Tuning a nanobody against a Clostridium perfringens head-tail connector protein

The target is a head-tail connector protein from Clostridium perfringens, or possibly one domain of it. Its site is an acidic surface of helices and loops, interspersed with hydrophobic side chains. All structures and outcomes here are model predictions, and experiments might show otherwise.

Target sequence: MKVSSIDVPFVAQYLNLIIEEDEEYEEEMSMLEVELEAYISAAKSYLINYSGLTEEQIDEMEFMVFPTLLLIADMYENKSMEGFKHHNRTFDSFVRQAKEFVF

Starting nanobody sequence: QVQLVESGGGSVQAGGSLRLSCAASGSTSSLKVRGWFRQAPGKEREGVAALYLGSGNAYYADSVKGRFTVSLDNAKNTVYLQMNSLKPEDTALYYCAASERALILYNEPRDYKYWGQGTQVTVSA

The predicted pose of the binder on its target:
Amino acid sequence: MKVSSIDVPFVAQYLNLIIEEDEEYEEEMSMLEVELEAYISAAKSYLINYSGLTEEQIDEMEFMVFPTLLLIADMYENKSMEGFKHHNRTFDSFVRQAKEFVF
Amino acid sequence: QVQLVESGGGSVQAGGSLRLSCAASGSTSSLKVRGWFRQAPGKEREGVAALYLGSGNAYYADSVKGRFTVSLDNAKNTVYLQMNSLKPEDTALYYCAASERALILYNEPRDYKYWGQGTQVTVSA
Repeated sequence: MKVSSIDVPFVAQYLNLIIEEDEEYEEEMSMLEVELEAYISAAKSYLINYSGLTEEQIDEMEFMVFPTLLLIADMYENKSMEGFKHHNRTFDSFVRQAKEFVF
Repeated sequence: QVQLVESGGGSVQAGGSLRLSCAASGSTSSLKVRGWFRQAPGKEREGVAALYLGSGNAYYADSVKGRFTVSLDNAKNTVYLQMNSLKPEDTALYYCAASERALILYNEPRDYKYWGQGTQVTVSA
């Protein structure tokens, strides 16, 4: 899987979210979908800006899916699109490794 | 306010190939998922494949993985199901479906709002 292929259903499964199918929950599910789309977009932008890599370069390294999911999980838990509030050694290690493959 | 029309069904010998088409018209810019379902006589409708239009991700039932491929032609607003290495158990009425929502179960019929009329696929031994 590539970073560019991360989508709402995949993230919902990764976060172990319950998908409610009844009409009663339609509005809540629609809002959750919009929320997840925002986190996916924000995490991708954060990764690009932090790493200095392009989307194409990141997509060539499938292991970059993991740091992207770490970002999404953090954003979901904190209800914030600002990225990590504190140093994340695991995330930094993945970015450093990616730069070694490119540069 | 979306209409879906399937085509490309027919009869084929086992091991053969068919390509189904699903043309969409109307307010199609709102669609986020395009799916394929099938129903054999006396069986429940089952999910076959789905294409998430935003990411380009495709999802397949285990029974068709490696044999079927879903794709999109944006210019024609048409989704295709390429079916290779067909087996008699693939015989069914094939439906295309569409959802305006991305947070769905790809193989759950209740999650799809728009449906085609179906096209018959028959695979002889």

Numbering runs sequentially along each chain rather than following an antibody scheme. Initially, the binder's CDR1 residue Lys32 forms salt bridges with target Glu33 and Glu37. In CDR2, Ser55 and Asn57 hydrogen-bond to target Asp7, while CDR3 rests Leu103 against target Val8, Ile19, Leu32 and Glu33. Each variant is made from, and compared with, the best design so far, called the incumbent. Mutations are always in the binder.

With D111E in CDR3, the nanobody is predicted to bind more tightly. Asp111 holds its negative charge near target Glu21, whereas Glu111 packs against that residue. The longer side chain may give the charge more room to turn away. This variant becomes the incumbent.

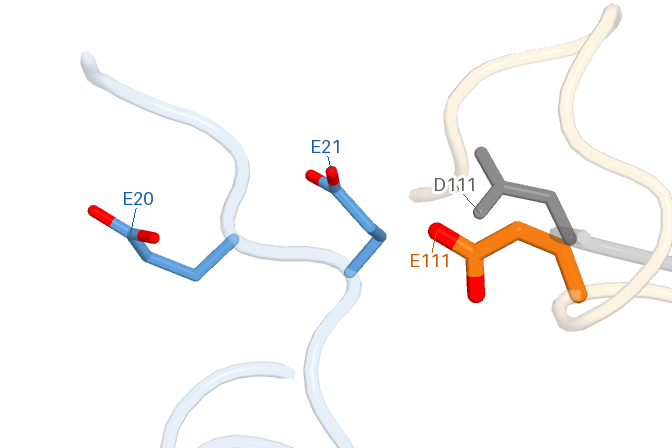
D111E near target Glu20 and Glu21, with the old side chain gray, the new one orange and target residues blue. Each close-up shows one of several predicted models, with close polar atoms joined by dashes; some don't hold up in repeat predictions, and the text doesn't count them.

Predicted binding with Y52L and N57S, both in CDR2, worsens sharply. In the incumbent, Tyr52 packs against target Pro9, and Asn57 hydrogen-bonds to Asp7 and the Ser5 backbone. The variant has no reliable pose, and either the lost ring or the shorter polar side chain could be responsible.

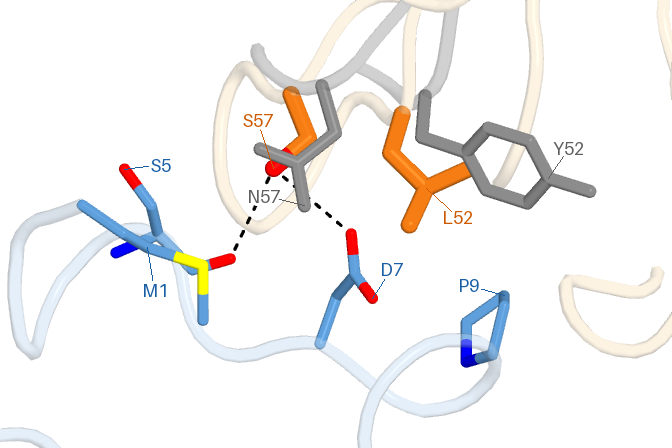
Y52L and N57S with target Ser5, Asp7 and Pro9.

Per the model, the CDR3 pair I104L and L105E probably lowers affinity. Position 104 only grazes target Ile19 with either side chain. Leu105 packs against target Ile19 and Glu21, but Glu105 merely brushes Ile19, plausibly because its charge is unwelcome beside Glu21.

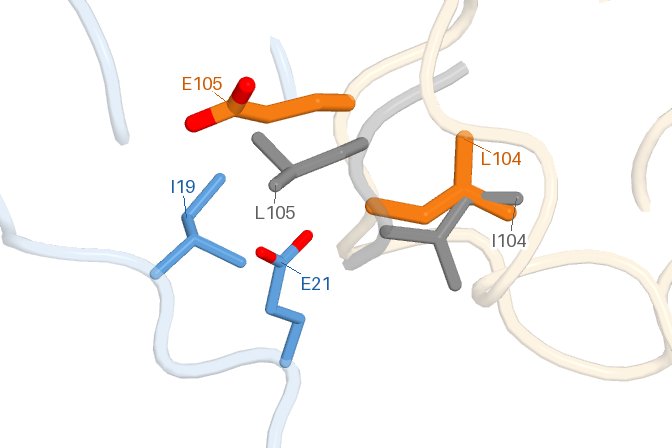
I104L and L105E with target Ile19 and Glu21.

If the binder takes on Y52T and N57D, its predicted engagement is severely impaired. No dependable pose emerges. Threonine lacks the ring that covers target Pro9, and aspartate puts a negative charge where Asn57 bonds to Asp7, so both are suspect.

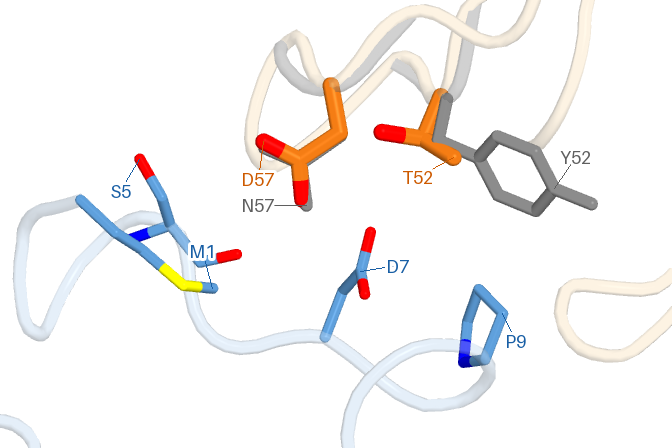
Y52T and N57D laid onto the earlier pose, with target Ser5, Asp7 and Pro9.

For the L105F variant, computed affinity declines steeply. The model cannot settle on a pose, which suggests that a rigid ring fits poorly where leucine lies against target Ile19 and Glu21.

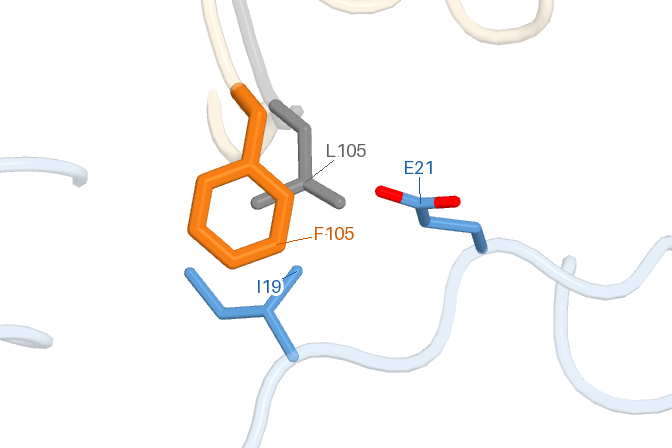
L105F with target Ile19 and Glu21.

With A102Y in CDR3, the nanobody is expected to bind far more loosely. Ala102 hydrogen-bonds to target Glu33 through its backbone, and the variant has no credible pose. Such a close approach probably leaves little room for tyrosine.

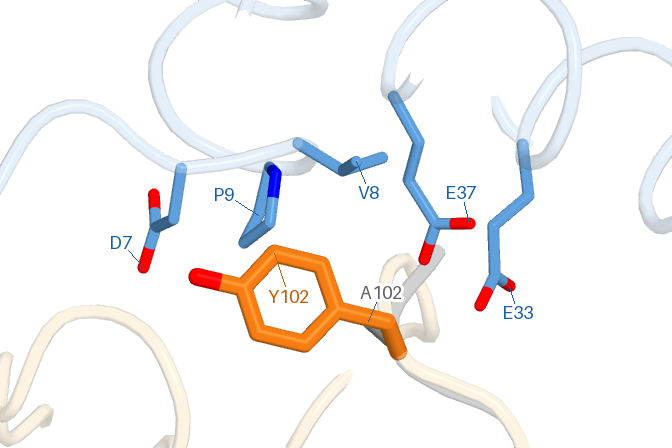
A102Y laid onto the earlier pose, with target Val8, Glu33 and Glu37.

Modelled binding with L103A and E111N worsens. Ala103 keeps its backbone bond and packing with target Glu33 but loses leucine's reach to Val8, Ile19 and Leu32. Asn111 gives up packing on Glu21. The pose shifts, and binder Arg110 gains a salt bridge to target Glu20 while Lys32 loses its bridge to Glu37. Uncovering the hydrophobic patch is a likely cost, though neither mutation is isolated.

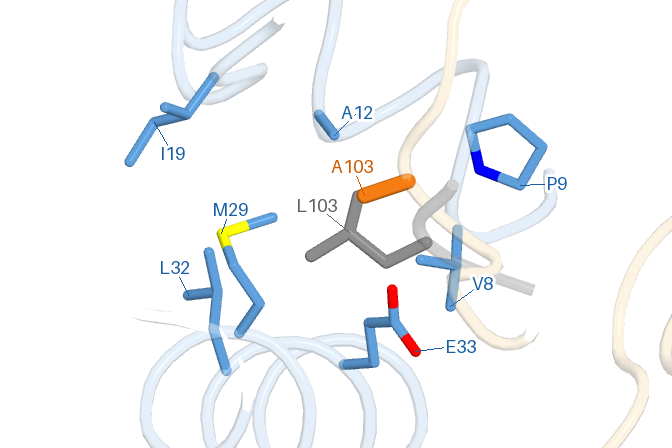
L103A with target Val8, Ile19, Leu32 and Glu33.

The model suggests that Y52H greatly lowers affinity. This mutation alone leaves no trustworthy pose, so the smaller, more polar histidine ring appears unable to replace tyrosine against target Pro9.

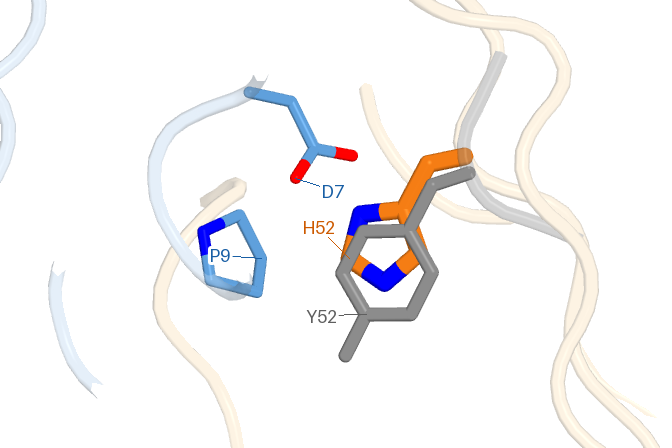
Y52H with target Asp7 and Pro9.

If the binder adopts Y59L in CDR2 and R101N in CDR3, engagement will likely be badly impaired, as modelled. Tyr59 lightly touches target Asp7, Pro9 and Phe10, and Arg101 packs against Glu26. The variant cannot be placed reliably. Losing a positive charge on this acidic surface may matter, as may losing the ring.

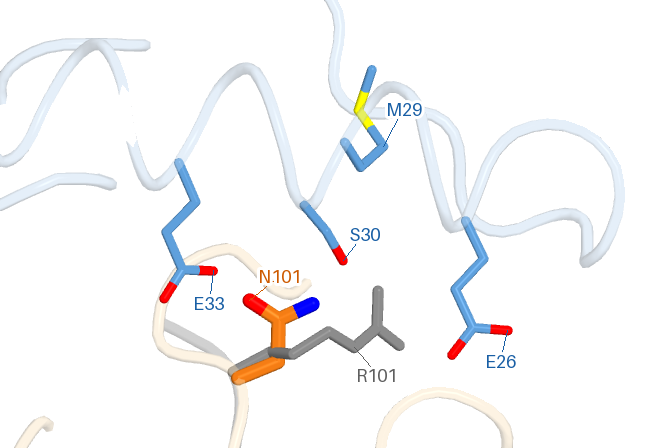
R101N laid onto the earlier pose, with target Glu26, Met29 and Glu33.

For the variant with R101K and L105N, predicted affinity improves. Lys101 keeps the positive charge but leaves target Glu26 and just skims Glu33. Asn105 still packs on Ile19 and adds a hydrogen bond to Glu21, so a compact, neutral amide may suit this partly acidic spot. Both mutations pass into the new incumbent.

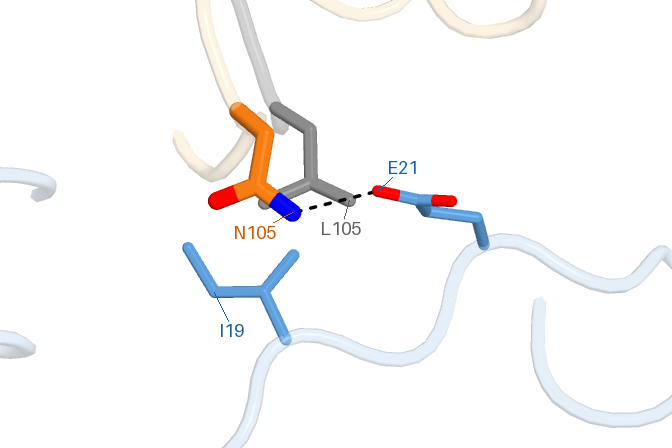
L105N with target Ile19 and Glu21.

With I104L and E111Y, the nanobody is predicted to bind more tightly. Where Ile104 grazes target Ile19, Leu104 packs against Val8, Ile19, Leu32 and Glu33 and bonds to Glu33 through its backbone, taking over the role of Leu103. Tyr111 removes a negative charge near Glu21 and lies against Glu26. Binder Tyr59 gains a hydrogen bond to Asp7, although Lys32 and Ala102 lose their bonds to Glu33. I104L produced no such rearrangement alongside L105E, so its effect seems to depend on its neighbors. This variant is now the incumbent.

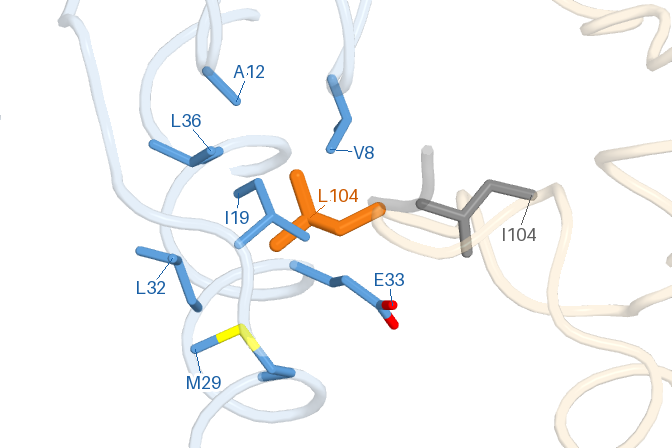
I104L with target Val8, Ile19, Leu32 and Glu33.

Computed binding with Y59L and Y111R worsens greatly. Arg111 forms a salt bridge with target Glu26, but Leu59 makes no lasting contact where tyrosine bonds to Asp7 and packs on Pro9. The pose shifts, and binder Leu104 leaves target Val8. An attractive new charge pair does not guarantee a better design.

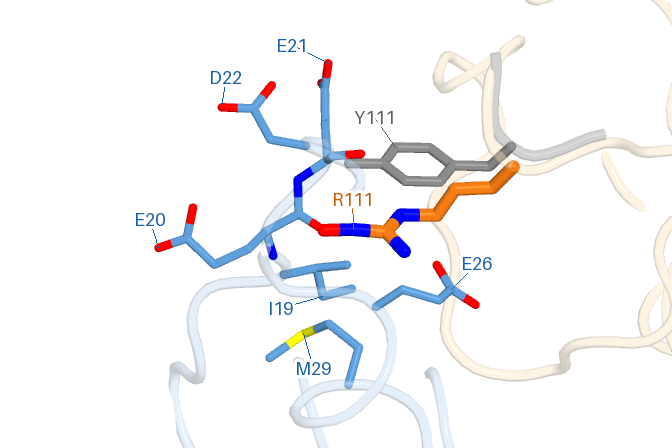
Y111R with target Glu21 and Glu26, the old binder laid onto the new pose.

Per the model, Y52M with L104W probably cuts affinity substantially. Met52 still packs on target Pro9, but Trp104 abandons the patch around Val8, Ile19 and Leu32 and only brushes Pro9. Tryptophan looks too large for the site, though Y52M may share the blame.

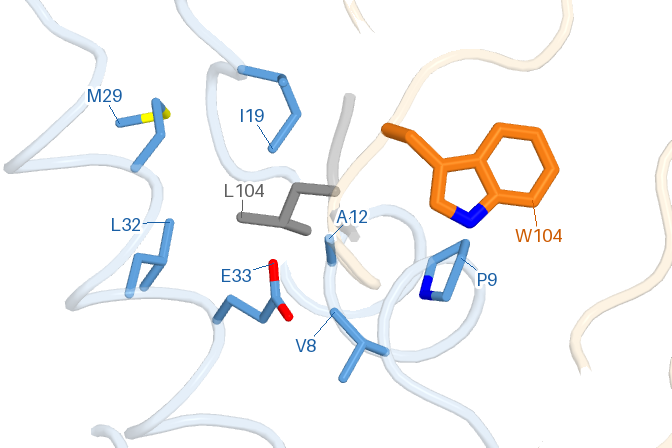
L104W with target Val8, Pro9, Ile19 and Leu32.

If the binder takes on L104I, its predicted engagement is impaired. Ile104 returns to grazing target Ile19, Leu103 regains Val8, and Tyr59 loses its bond to Asp7. This lone reversal shows that leucine is favored in this background, perhaps because isoleucine's branch near the backbone hinders the fit. The incumbent keeps Leu104.

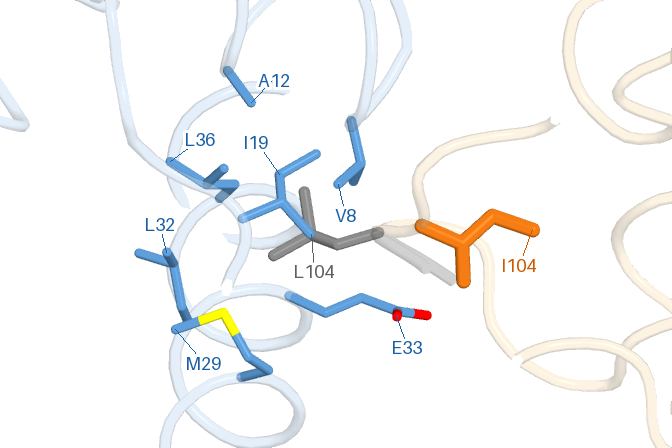
L104I with target Val8, Ile19, Leu32 and Glu33.

For the variant with G54Y in CDR2 and L103N in CDR3, modelled affinity improves. Gly54 hardly reaches target Ser4, whereas Tyr54 packs on Asp7 and hydrogen-bonds to the Val8 backbone. Position 103 touches the target only lightly before and after. Binder Ala102 recovers its backbone bond to Glu33 as Leu104 loses its own. The new tyrosine is the likelier contributor, but both mutations join the incumbent together.

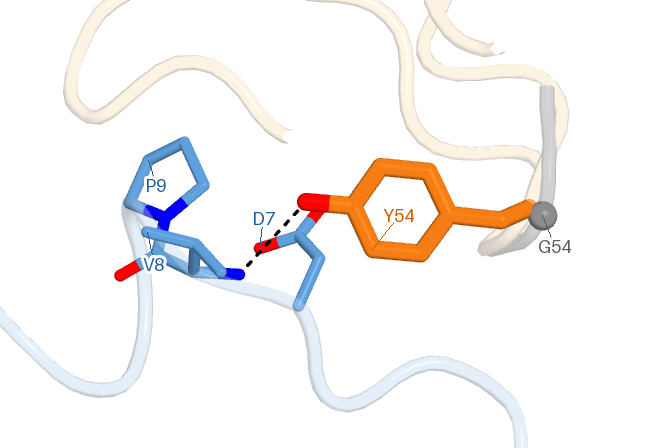
G54Y with target Asp7, Val8 and Pro9.

With S55N in CDR2 and Y111D, the nanobody is expected to bind much more loosely, and its pose is uncertain. Ser55 sits against target Ser5 and bonds to Asp7, where asparagine may be crowded. Tyr111 by now only skims Ile19 and Met29, but aspartate brings negative charge back to an acidic surface.

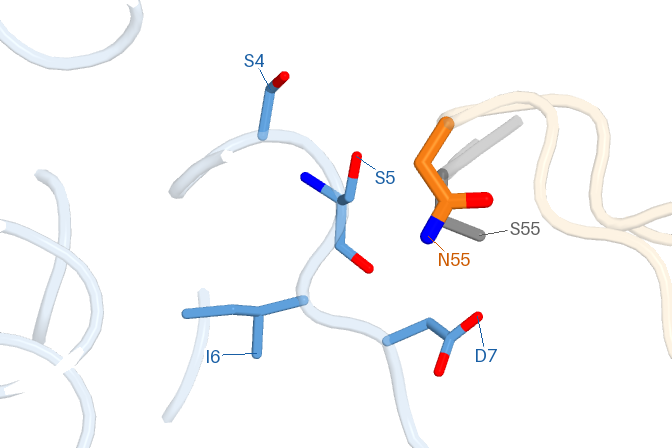
S55N laid onto the earlier pose, with target Ser5 and Asp7.

Predicted binding with S55Q and N105K worsens drastically, again without a reliable pose. Glutamine may be too long for serine's place beside target Asp7. Asn105 makes only slight contact with Pro9 and Ile19 in this incumbent, so its contacts say little about lysine's effect.

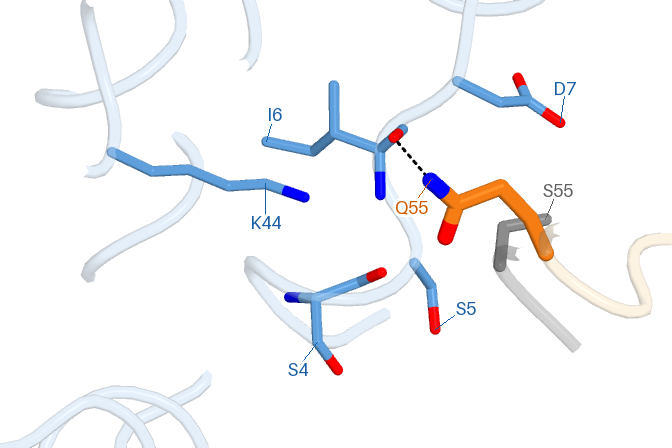
S55Q with target Ser5 and Asp7.

According to the model, S55A with N57D probably lowers affinity by a wide margin. No convincing pose remains. Alanine removes a hydroxyl that bonds to target Asp7, and aspartate replaces another of its partners with a like charge, so both could undermine the same anchor.

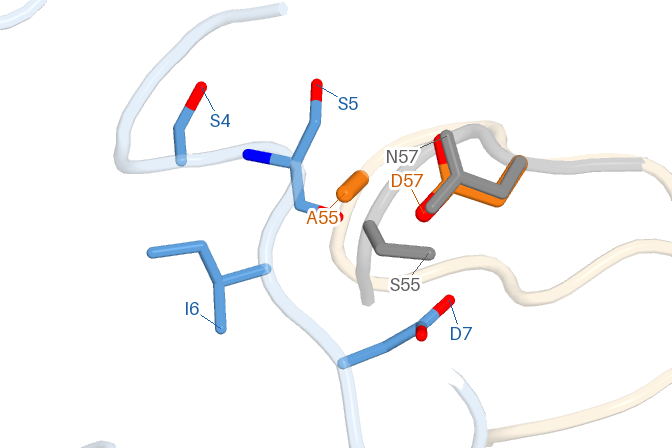
S55A and N57D laid onto the earlier pose, with target Ser5 and Asp7.

The best design overall carries G54Y, R101K, L103N, I104L, L105N and D111Y. It is predicted to bind far better than the starting nanobody, and its interface is modelled with confidence.

Final sequence: QVQLVESGGGSVQAGGSLRLSCAASGSTSSLKVRGWFRQAPGKEREGVAALYLYSGNAYYADSVKGRFTVSLDNAKNTVYLQMNSLKPEDTALYYCAASEKANLNYNEPRYYKYWGQGTQVTVSA

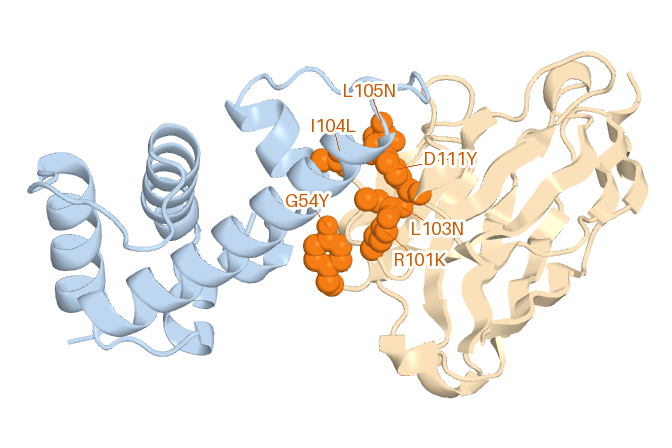
The final complex, with the target pale blue, the binder pale orange and side chains that differ from the start as orange spheres.

The predictions favor a binder that surrounds target Asp7 with neutral hydrogen-bond donors and aromatic rings. Ser55, Asn57 and Tyr59 bond to it, Tyr52 and Tyr59 cover neighboring Pro9, and Tyr54 reaches the Val8 backbone. Every variant replacing Tyr52, Ser55, Asn57 or Tyr59 fares much worse, although only Tyr52 is tested alone.

They also favor a leucine on the target's Val8, Ile19, Met29 and Leu32 patch, best supplied here from position 104, with a small Ala102 beside Glu33 and Lys32 paired with Glu37. The best design has a positive side chain at 101, a compact amide at 105 and tyrosine at 111. Avoid large rings at 102 and 105, and probably at 104, and be wary of adding negative charge near target Asp7 or Glu21.